# Mutating an antibody against a Planctomycetia metallopeptidase

The surface this antibody Fv covered on a Planctomycetia metallopeptidase spanned helices, loops and short strands. The helices presented charged side chains, while an isoleucine, a methionine and a tyrosine offered greasier ground nearby.

Target sequence: MMILHELAHAYHDQVFGFEHPRIKAAYNRVAAEGIYDSVQRNNGKMERAYGMNNHKEYFAESSEAFFGTNDFYPFDHEQLKRHDPRMDRLLGELWRTAEP

Starting antibody: VH: EVQLQESGAELVRPGTSVKMSCKAAGYTFTDYFMGWVKQRPGHGLEWIGDIDPADGYPNYNEKFKGKATLTADTSSSTAYMQLSSLTSEDSALYYCARRKRGTHRHFEYWGQGTLVTVSA VL: DIVMTQSPASLSASVGETVTITCRASENIFVGATWYQQKQGKSPQLLVYNSDNLAEGVPSRFSGSGSGTQFSLKINSLQPEDFGSYYCQHIFSIELTFGTGTKLEIK

This is the structural model for those sequences.
Amino acid sequence: MMILHELAHAYHDQVFGFEHPRIKAAYNRVAAEGIYDSVQRNNGKMERAYGMNNHKEYFAESSEAFFGTNDFYPFDHEQLKRHDPRMDRLLGELWRTAEP
Amino acid sequence: EVQLQESGAELVRPGTSVKMSCKAAGYTFTDYFMGWVKQRPGHGLEWIGDIDPADGYPNYNEKFKGKATLTADTSSSTAYMQLSSLTSEDSALYYCARRKRGTHRHFEYWGQGTLVTVSA
Amino acid sequence: DIVMTQSPASLSASVGETVTITCRASENIFVGATWYQQKQGKSPQLLVYNSDNLAEGVPSRFSGSGSGTQFSLKINSLQPEDFGSYYCQHIFSIELTFGTGTKLEIK
């Protein structure tokens, strides 16, 4: 998943730019709502999700759940759909529409 | 002290709309979410939704999408809920309740409730 | 949708008894349950948050416990003022679902 995480950062930067307004708005919304303030890590402990460090980490961590397995809840795509359906839909758009 | 003062009881006809209010006092209105909860006799509590007054962004229980509309007026520190296309199933006591941002998202303070009675 | 199911739906007990109310989540809610008390004719009041933390001013005869999908509220040595309805709630997702409720009546 480290390769997917770094690929997501590169995709974010190169295709949209790190300041993409919809990604920043999505980050700010979930930070205000607090749905990531205490989630389960893959070691079983409850922690603040790493994706709450900034909007870039939010995009990368959510992309890991969307395509594979993340190390913080939501760990996979089905959990992402239930936990953060707005980001799930946004990722579907962003990853689908990023063709050259 | 935190106070949530809800608008008075409503007696309304089926098919109409009603708009109720929740005036907040004793705290910074935009620092907390405002939730709305339905209680029918014998049916317990149902979460309708909440609103972030800082930017007016609402969240809804899927069951109440299209039924309830949540708004907030920061200049008057007042949250509003409108219910549309009223039926007898909408006859209930409706509470506003304040919740914190972040991890502890429970409702610490509640209004007194607005009774809505839908009658032909 | 996470469903919160309480049991029993109603319960009769005498002053001085110890009672336990349970709440079952349809899936793991991770953060713990919240509990409210609603006395007849009054607004709900917070009792317990994050499964086992008492809200300000709540007597120590109340205690909460549980994790995952199973949660309990225990009331030791019931007092006359404890009769009313009790609701659990999950606060993990955007939707903040209440339990089905438990009515506690004097025997």

All structures and binding effects described here were predicted by computer, and none was measured in a laboratory. Antibody residues are marked HC (heavy chain) or LC (light chain), unmarked residues belong to the target, and numbering is sequential along each chain. Every round mutated the parent, the best design up to that point.

## Round 1: LC Val31 to Thr

Threonine made a far better predicted binder, which became the parent. Valine had grazed target Ser38, whereas threonine made no lasting contact. The contacts did not explain the gain, though a polar side chain may have suited this interface edge.

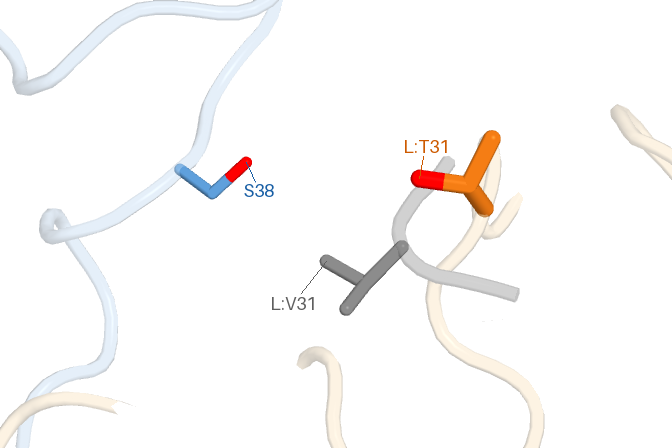
LC Val31 to Thr near target Ser38, with the old side chain gray, the new one orange and the target blue. Each close-up shows one of several predicted models, with close polar atoms joined by dashes; some don't hold up in repeat predictions, and the text doesn't count them.

## Round 2: HC Asp55 to Tyr and LC Phe92 to Thr

This pair was expected to reduce affinity sharply. Target Arg29 lost its salt bridges to HC Asp55 and HC Asp52, and HC Tyr57 lost its hydrogen bond to Arg86. LC Phe92 had rested against Tyr73 and His83, while the smaller threonine only brushed Ile35 and His83.

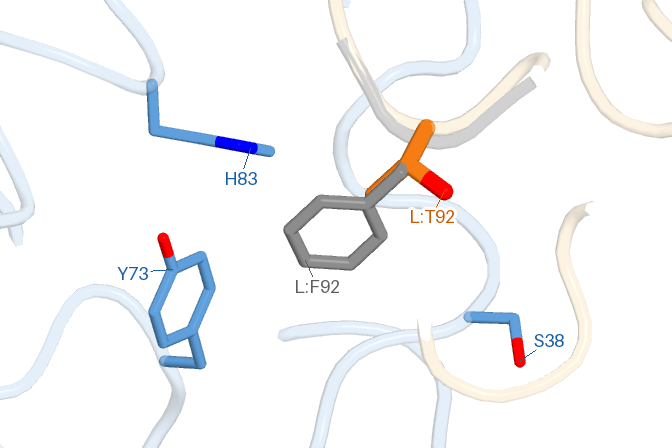
LC Phe92 to Thr beside target Ser38, Tyr73 and His83.

## Round 3: HC Phe33 to Leu and LC Phe30 to His

Replacing these phenylalanines gave a far poorer predicted binder that could not be placed reliably on the target. HC Phe33 had covered Ala32 and Glu33, and LC Phe30 had nestled against Gln40, Met46 and Tyr73. Losing either hydrophobic ring could have been responsible.

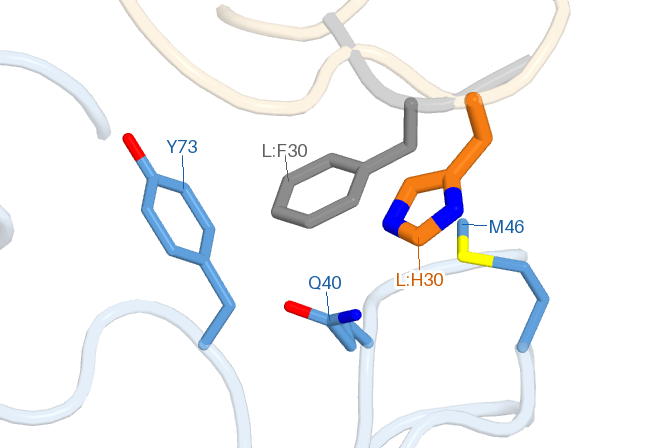
LC Phe30 to His with target Gln40, Met46 and Tyr73.

## Round 4: HC Phe33 to Asn and LC Phe92 to Val

A large reduction in affinity was expected, and the binding geometry was uncertain. The smaller side chains probably could not reproduce the rings' packing against Ala32 and Glu33, or against Tyr73 and His83.

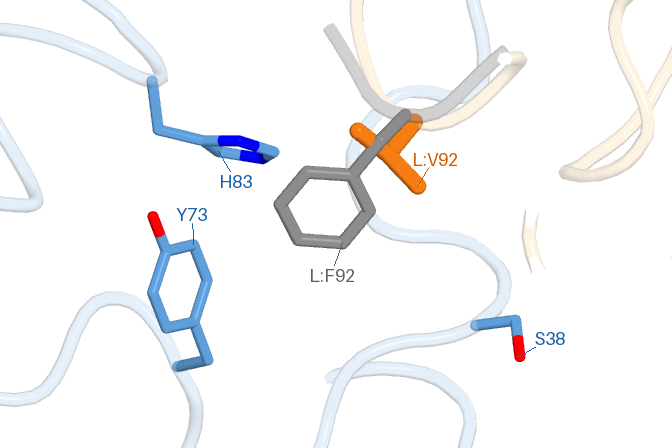
LC Phe92 to Val, overlaid on the parent's pose, with target Ser38, Tyr73 and His83.

## Round 5: HC Arg99 to Lys and HC Arg105 to His

The double mutant was a much poorer predicted binder, with no dependable model of the complex. HC Arg99 had only skimmed Glu33, but HC Arg105 had hydrogen-bonded to its backbone and leaned on Gly34, making it the likelier loss.

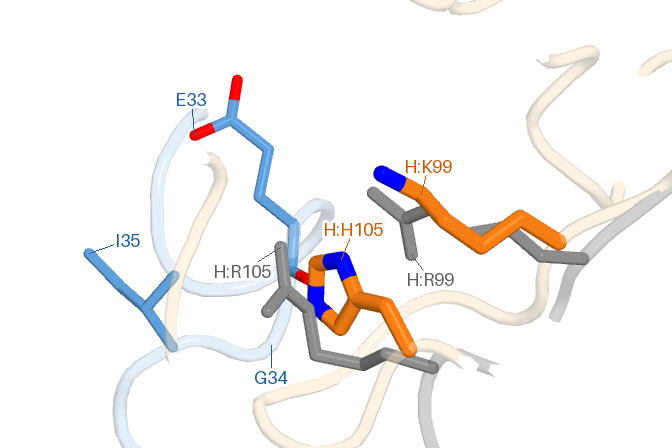
HC Arg99 to Lys and HC Arg105 to His, overlaid on the parent's pose, with target Glu33, Gly34 and Ile35.

## Round 6: HC Arg101 to Lys

Lysine here was expected to reduce affinity. Both side chains were positive and made only glancing contact with Ala32, so the contacts left the decline unexplained.

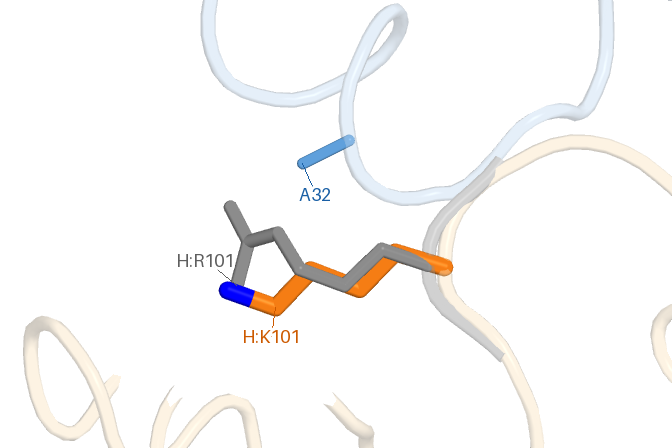
HC Arg101 to Lys near target Ala32.

## Round 7: HC Tyr57 to Ala and HC Arg101 to Pro

The result was a far poorer predicted binder whose position was uncertain. HC Tyr57 had lain against Arg29 and hydrogen-bonded to Arg86, a span alanine could not cover. Proline may also have distorted the loop beside Ala32.

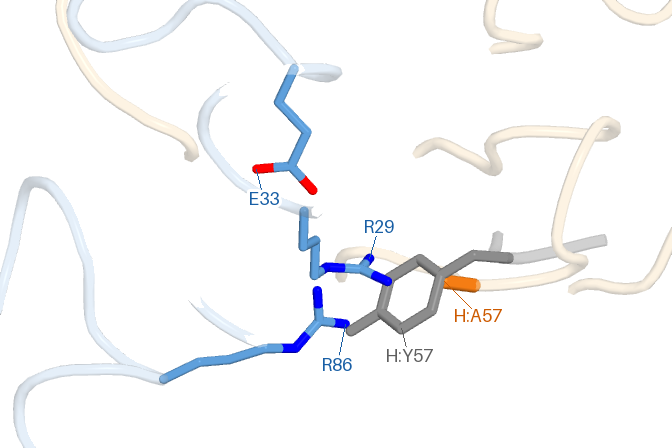
HC Tyr57 to Ala with target Arg29, Glu33 and Arg86.

## Round 8: HC Arg105 to Lys

This single mutation was expected to reduce affinity greatly. Arginine's hold on the Glu33 backbone and Gly34 gave way to a faint touch on Ile35. Neighboring contacts shifted, and HC Thr103 lost its backbone hydrogen bond to Asp37. Since lysine kept the charge, arginine's flat, hydrogen-bonding guanidinium group probably mattered.

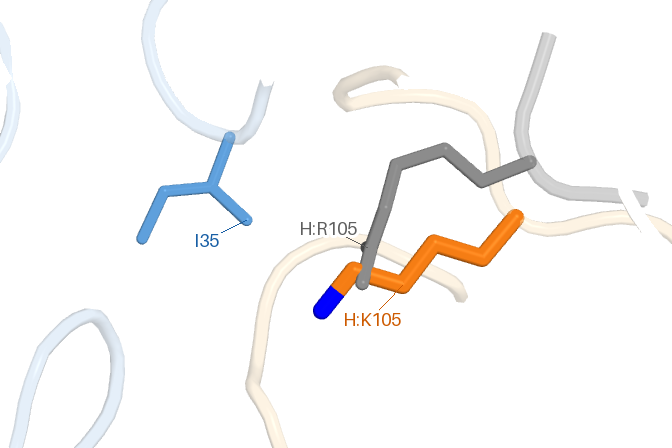
HC Arg105 to Lys near target Ile35, with the parent overlaid on the new pose.

## Round 9: HC Asp55 to Gly

Glycine produced a much poorer predicted binder. As in round 2, the salt bridges to Arg29 vanished, along with the bond from HC Tyr57 to Arg86. New hydrogen bonds to Arg29 from HC Asn59 and the HC Pro58 backbone apparently could not compensate, suggesting that the aspartate organized this charged cluster.

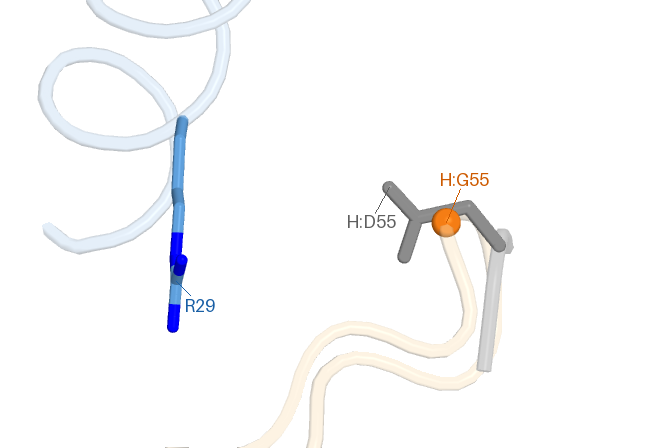
HC Asp55 to Gly beside target Arg29.

## Round 10: HC Gly102 to Ser and HC Thr103 to Asn

Together, these were expected to reduce affinity. Glycine's backbone had hydrogen-bonded to that of Ala32, while serine merely grazed Gly34 and Asp37. Asparagine kept threonine's backbone bond to Asp37 but lost the side-chain bond, so either mutation may have loosened the loop.

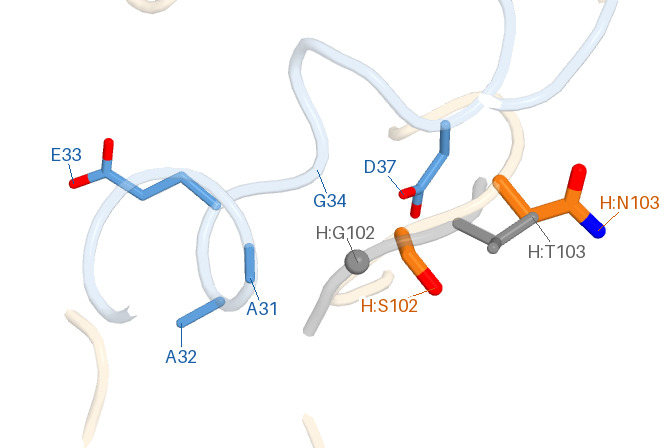
HC Gly102 to Ser and HC Thr103 to Asn with target Ala32, Gly34 and Asp37.

## Round 11: HC Tyr57 to Val and LC Glu27 to Asp

Shortening both side chains gave a far poorer predicted binder. Valine still contacted Arg29 but lacked tyrosine's hydrogen bond to Arg86. Aspartate preserved the salt bridge to Arg82, leaving the missing tyrosine as the more plausible cause.

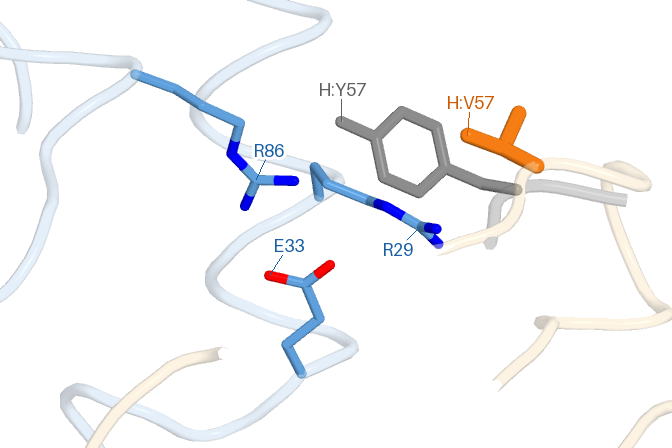
HC Tyr57 to Val with target Arg29, Glu33 and Arg86.

## Round 12: LC Glu27 to Tyr and LC Ile94 to Leu

These mutations were expected to enhance affinity, and both joined the parent. Tyrosine traded the Arg82 salt bridge for packing against that arginine and a hydrogen bond to Tyr73. Leucine sat against Glu33 and Ile35, as isoleucine had. Aromatic rings often pair well with arginine, but neither mutation was tested alone.

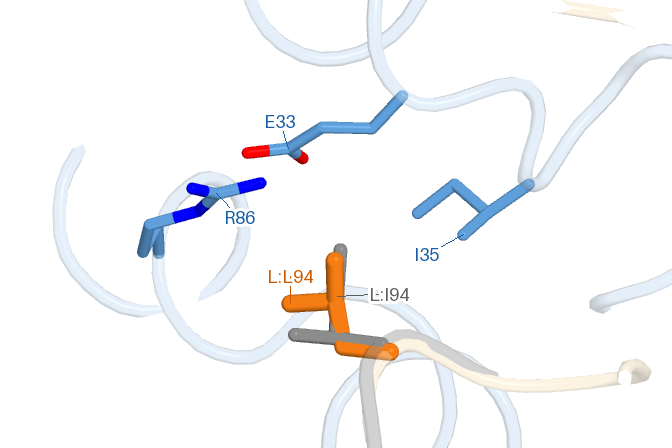
LC Ile94 to Leu with target Glu33, Ile35 and Arg86.

## Round 13: HC Arg105 to Tyr and LC Leu94 to Ile

This variant was a much poorer predicted binder and could not be positioned with confidence. Earlier parents had accommodated isoleucine beside Ile35, so removing arginine from Glu33 and Gly34 probably did most of the damage.

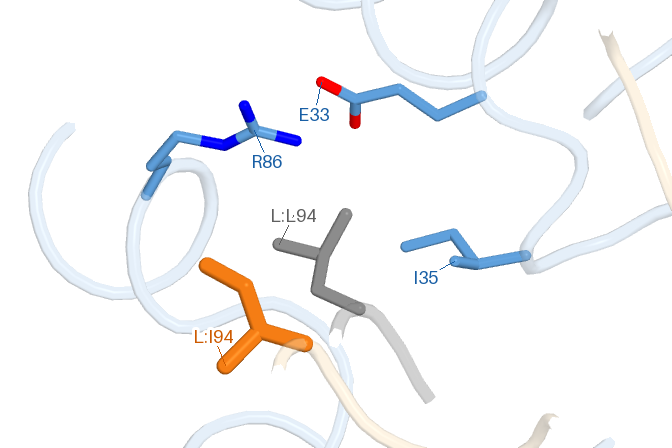
LC Leu94 to Ile, overlaid on the parent's pose, with target Glu33, Ile35 and Arg86.

## Round 14: LC Tyr27 to Glu and LC Thr31 to Ile

The combination was expected to reduce affinity steeply. Glutamate regained the Arg82 salt bridge and kept a bond to Tyr73, while isoleucine brushed Ser38 as valine once had. Packing shifted elsewhere, with HC Arg105 leaving Gly34 and LC Leu94 exchanging Glu33 for Arg86. The outcome fitted a polar preference at LC position 31 without isolating it.

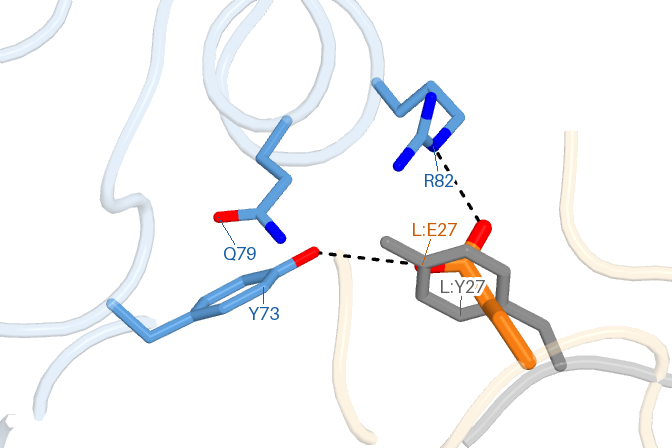
LC Tyr27 to Glu with target Tyr73, Gln79 and Arg82.

## Round 15: HC Asn59 to Arg and LC Leu94 to Met

A far poorer predicted binder emerged. Arginine replaced asparagine's hydrogen bond to Glu33 with a salt bridge, and methionine kept Ile35 but left Glu33 for Arg86. These reasonable-looking contacts offered no clear explanation.

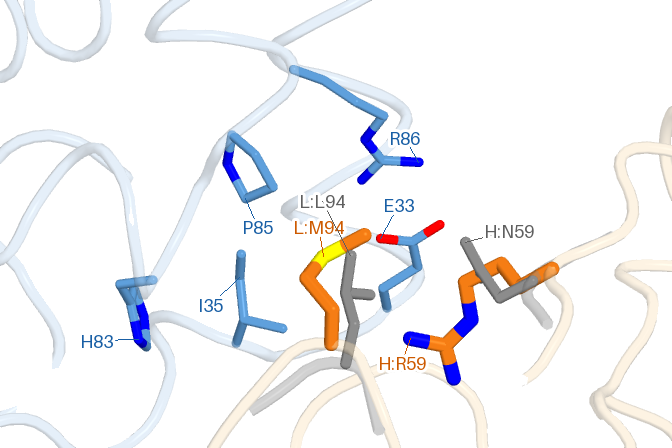
HC Asn59 to Arg and LC Leu94 to Met with target Glu33, Ile35 and Arg86.

## Round 16: LC Phe30 to Val and LC Ser93 to Met

Greatly reduced affinity was predicted for this pair. Valine retained Gln40 and Met46 but fell short of Tyr73. Methionine reached Arg82 and His83, whereas serine had only skimmed Ile35. The hydrogen bond from LC Tyr27 to Tyr73 also disappeared, suggesting that the new packing could not offset a looser fit there.

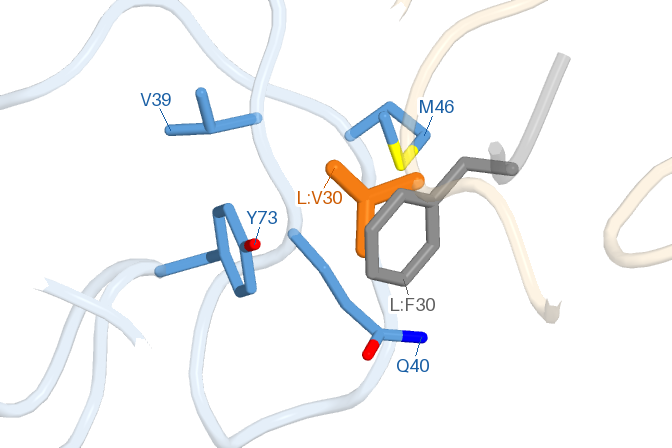
LC Phe30 to Val with target Val39, Gln40, Met46 and Tyr73.

## Round 17: LC Gly32 to Leu and LC Phe92 to Leu

The two leucines made a better predicted binder and were kept. LC Leu32 reached Met46, where glycine had offered no stable contact, and LC Leu92 held Tyr73 while giving up His83. Extra hydrophobic packing on the methionine may have helped, although the mutations' contributions were not separated.

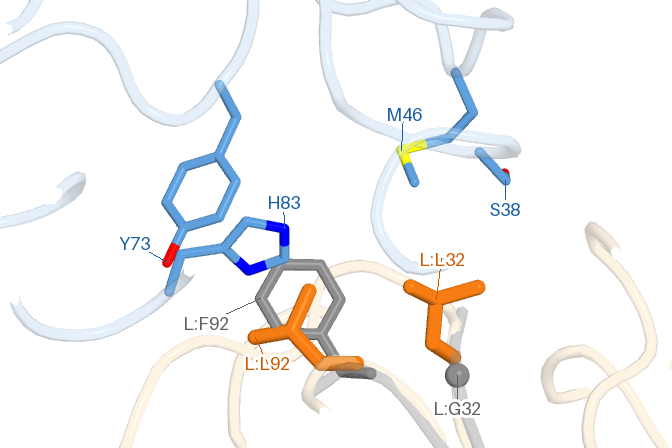
LC Gly32 to Leu and LC Phe92 to Leu with target Ser38, Met46, Tyr73 and His83.

## The final design

Round 17 gave the best design, a far better predicted binder than the starting antibody, with a confidently modelled interface. It carried LC Glu27 to Tyr, LC Val31 to Thr, LC Gly32 to Leu, LC Phe92 to Leu and LC Ile94 to Leu.

Final antibody: VH: EVQLQESGAELVRPGTSVKMSCKAAGYTFTDYFMGWVKQRPGHGLEWIGDIDPADGYPNYNEKFKGKATLTADTSSSTAYMQLSSLTSEDSALYYCARRKRGTHRHFEYWGQGTLVTVSA VL: DIVMTQSPASLSASVGETVTITCRASYNIFTLATWYQQKQGKSPQLLVYNSDNLAEGVPSRFSGSGSGTQFSLKINSLQPEDFGSYYCQHILSLELTFGTGTKLEIK

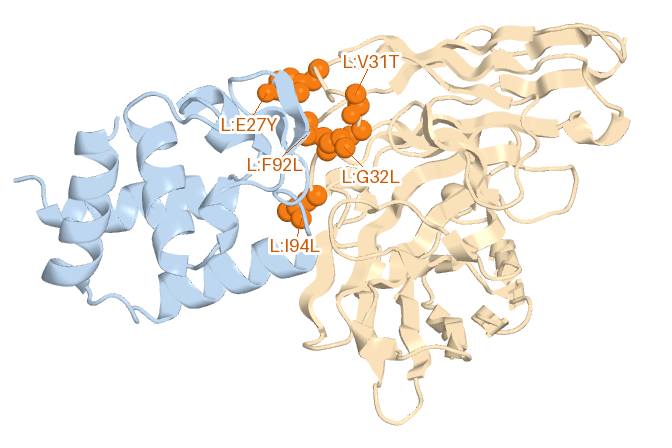
The final complex, with the target pale blue, the antibody pale orange and mutated side chains as orange spheres.

## What this target wanted

On the heavy chain, the predictions favored keeping the polar network: acidic HC Asp52 and HC Asp55 facing Arg29, HC Tyr57 spanning Arg29 and Arg86, and HC Arg105 on the Glu33 backbone. Single mutations gave the strongest support for HC Asp55 and HC Arg105. Paired mutations also argued for retaining HC Phe33, HC Asn59, HC Gly102 and HC Thr103.

On the light chain, the predictions favored polar threonine at position 31 amid broad hydrophobic packing. The best combination put aromatic LC Tyr27 and LC Phe30 around Tyr73, with leucines at LC positions 32, 92 and 94 against Met46, Tyr73 and Ile35, respectively. The predictions discouraged removing negative charge near Arg29, shrinking the rings at HC positions 33 and 57 or LC position 30, and treating lysine as a substitute for arginine.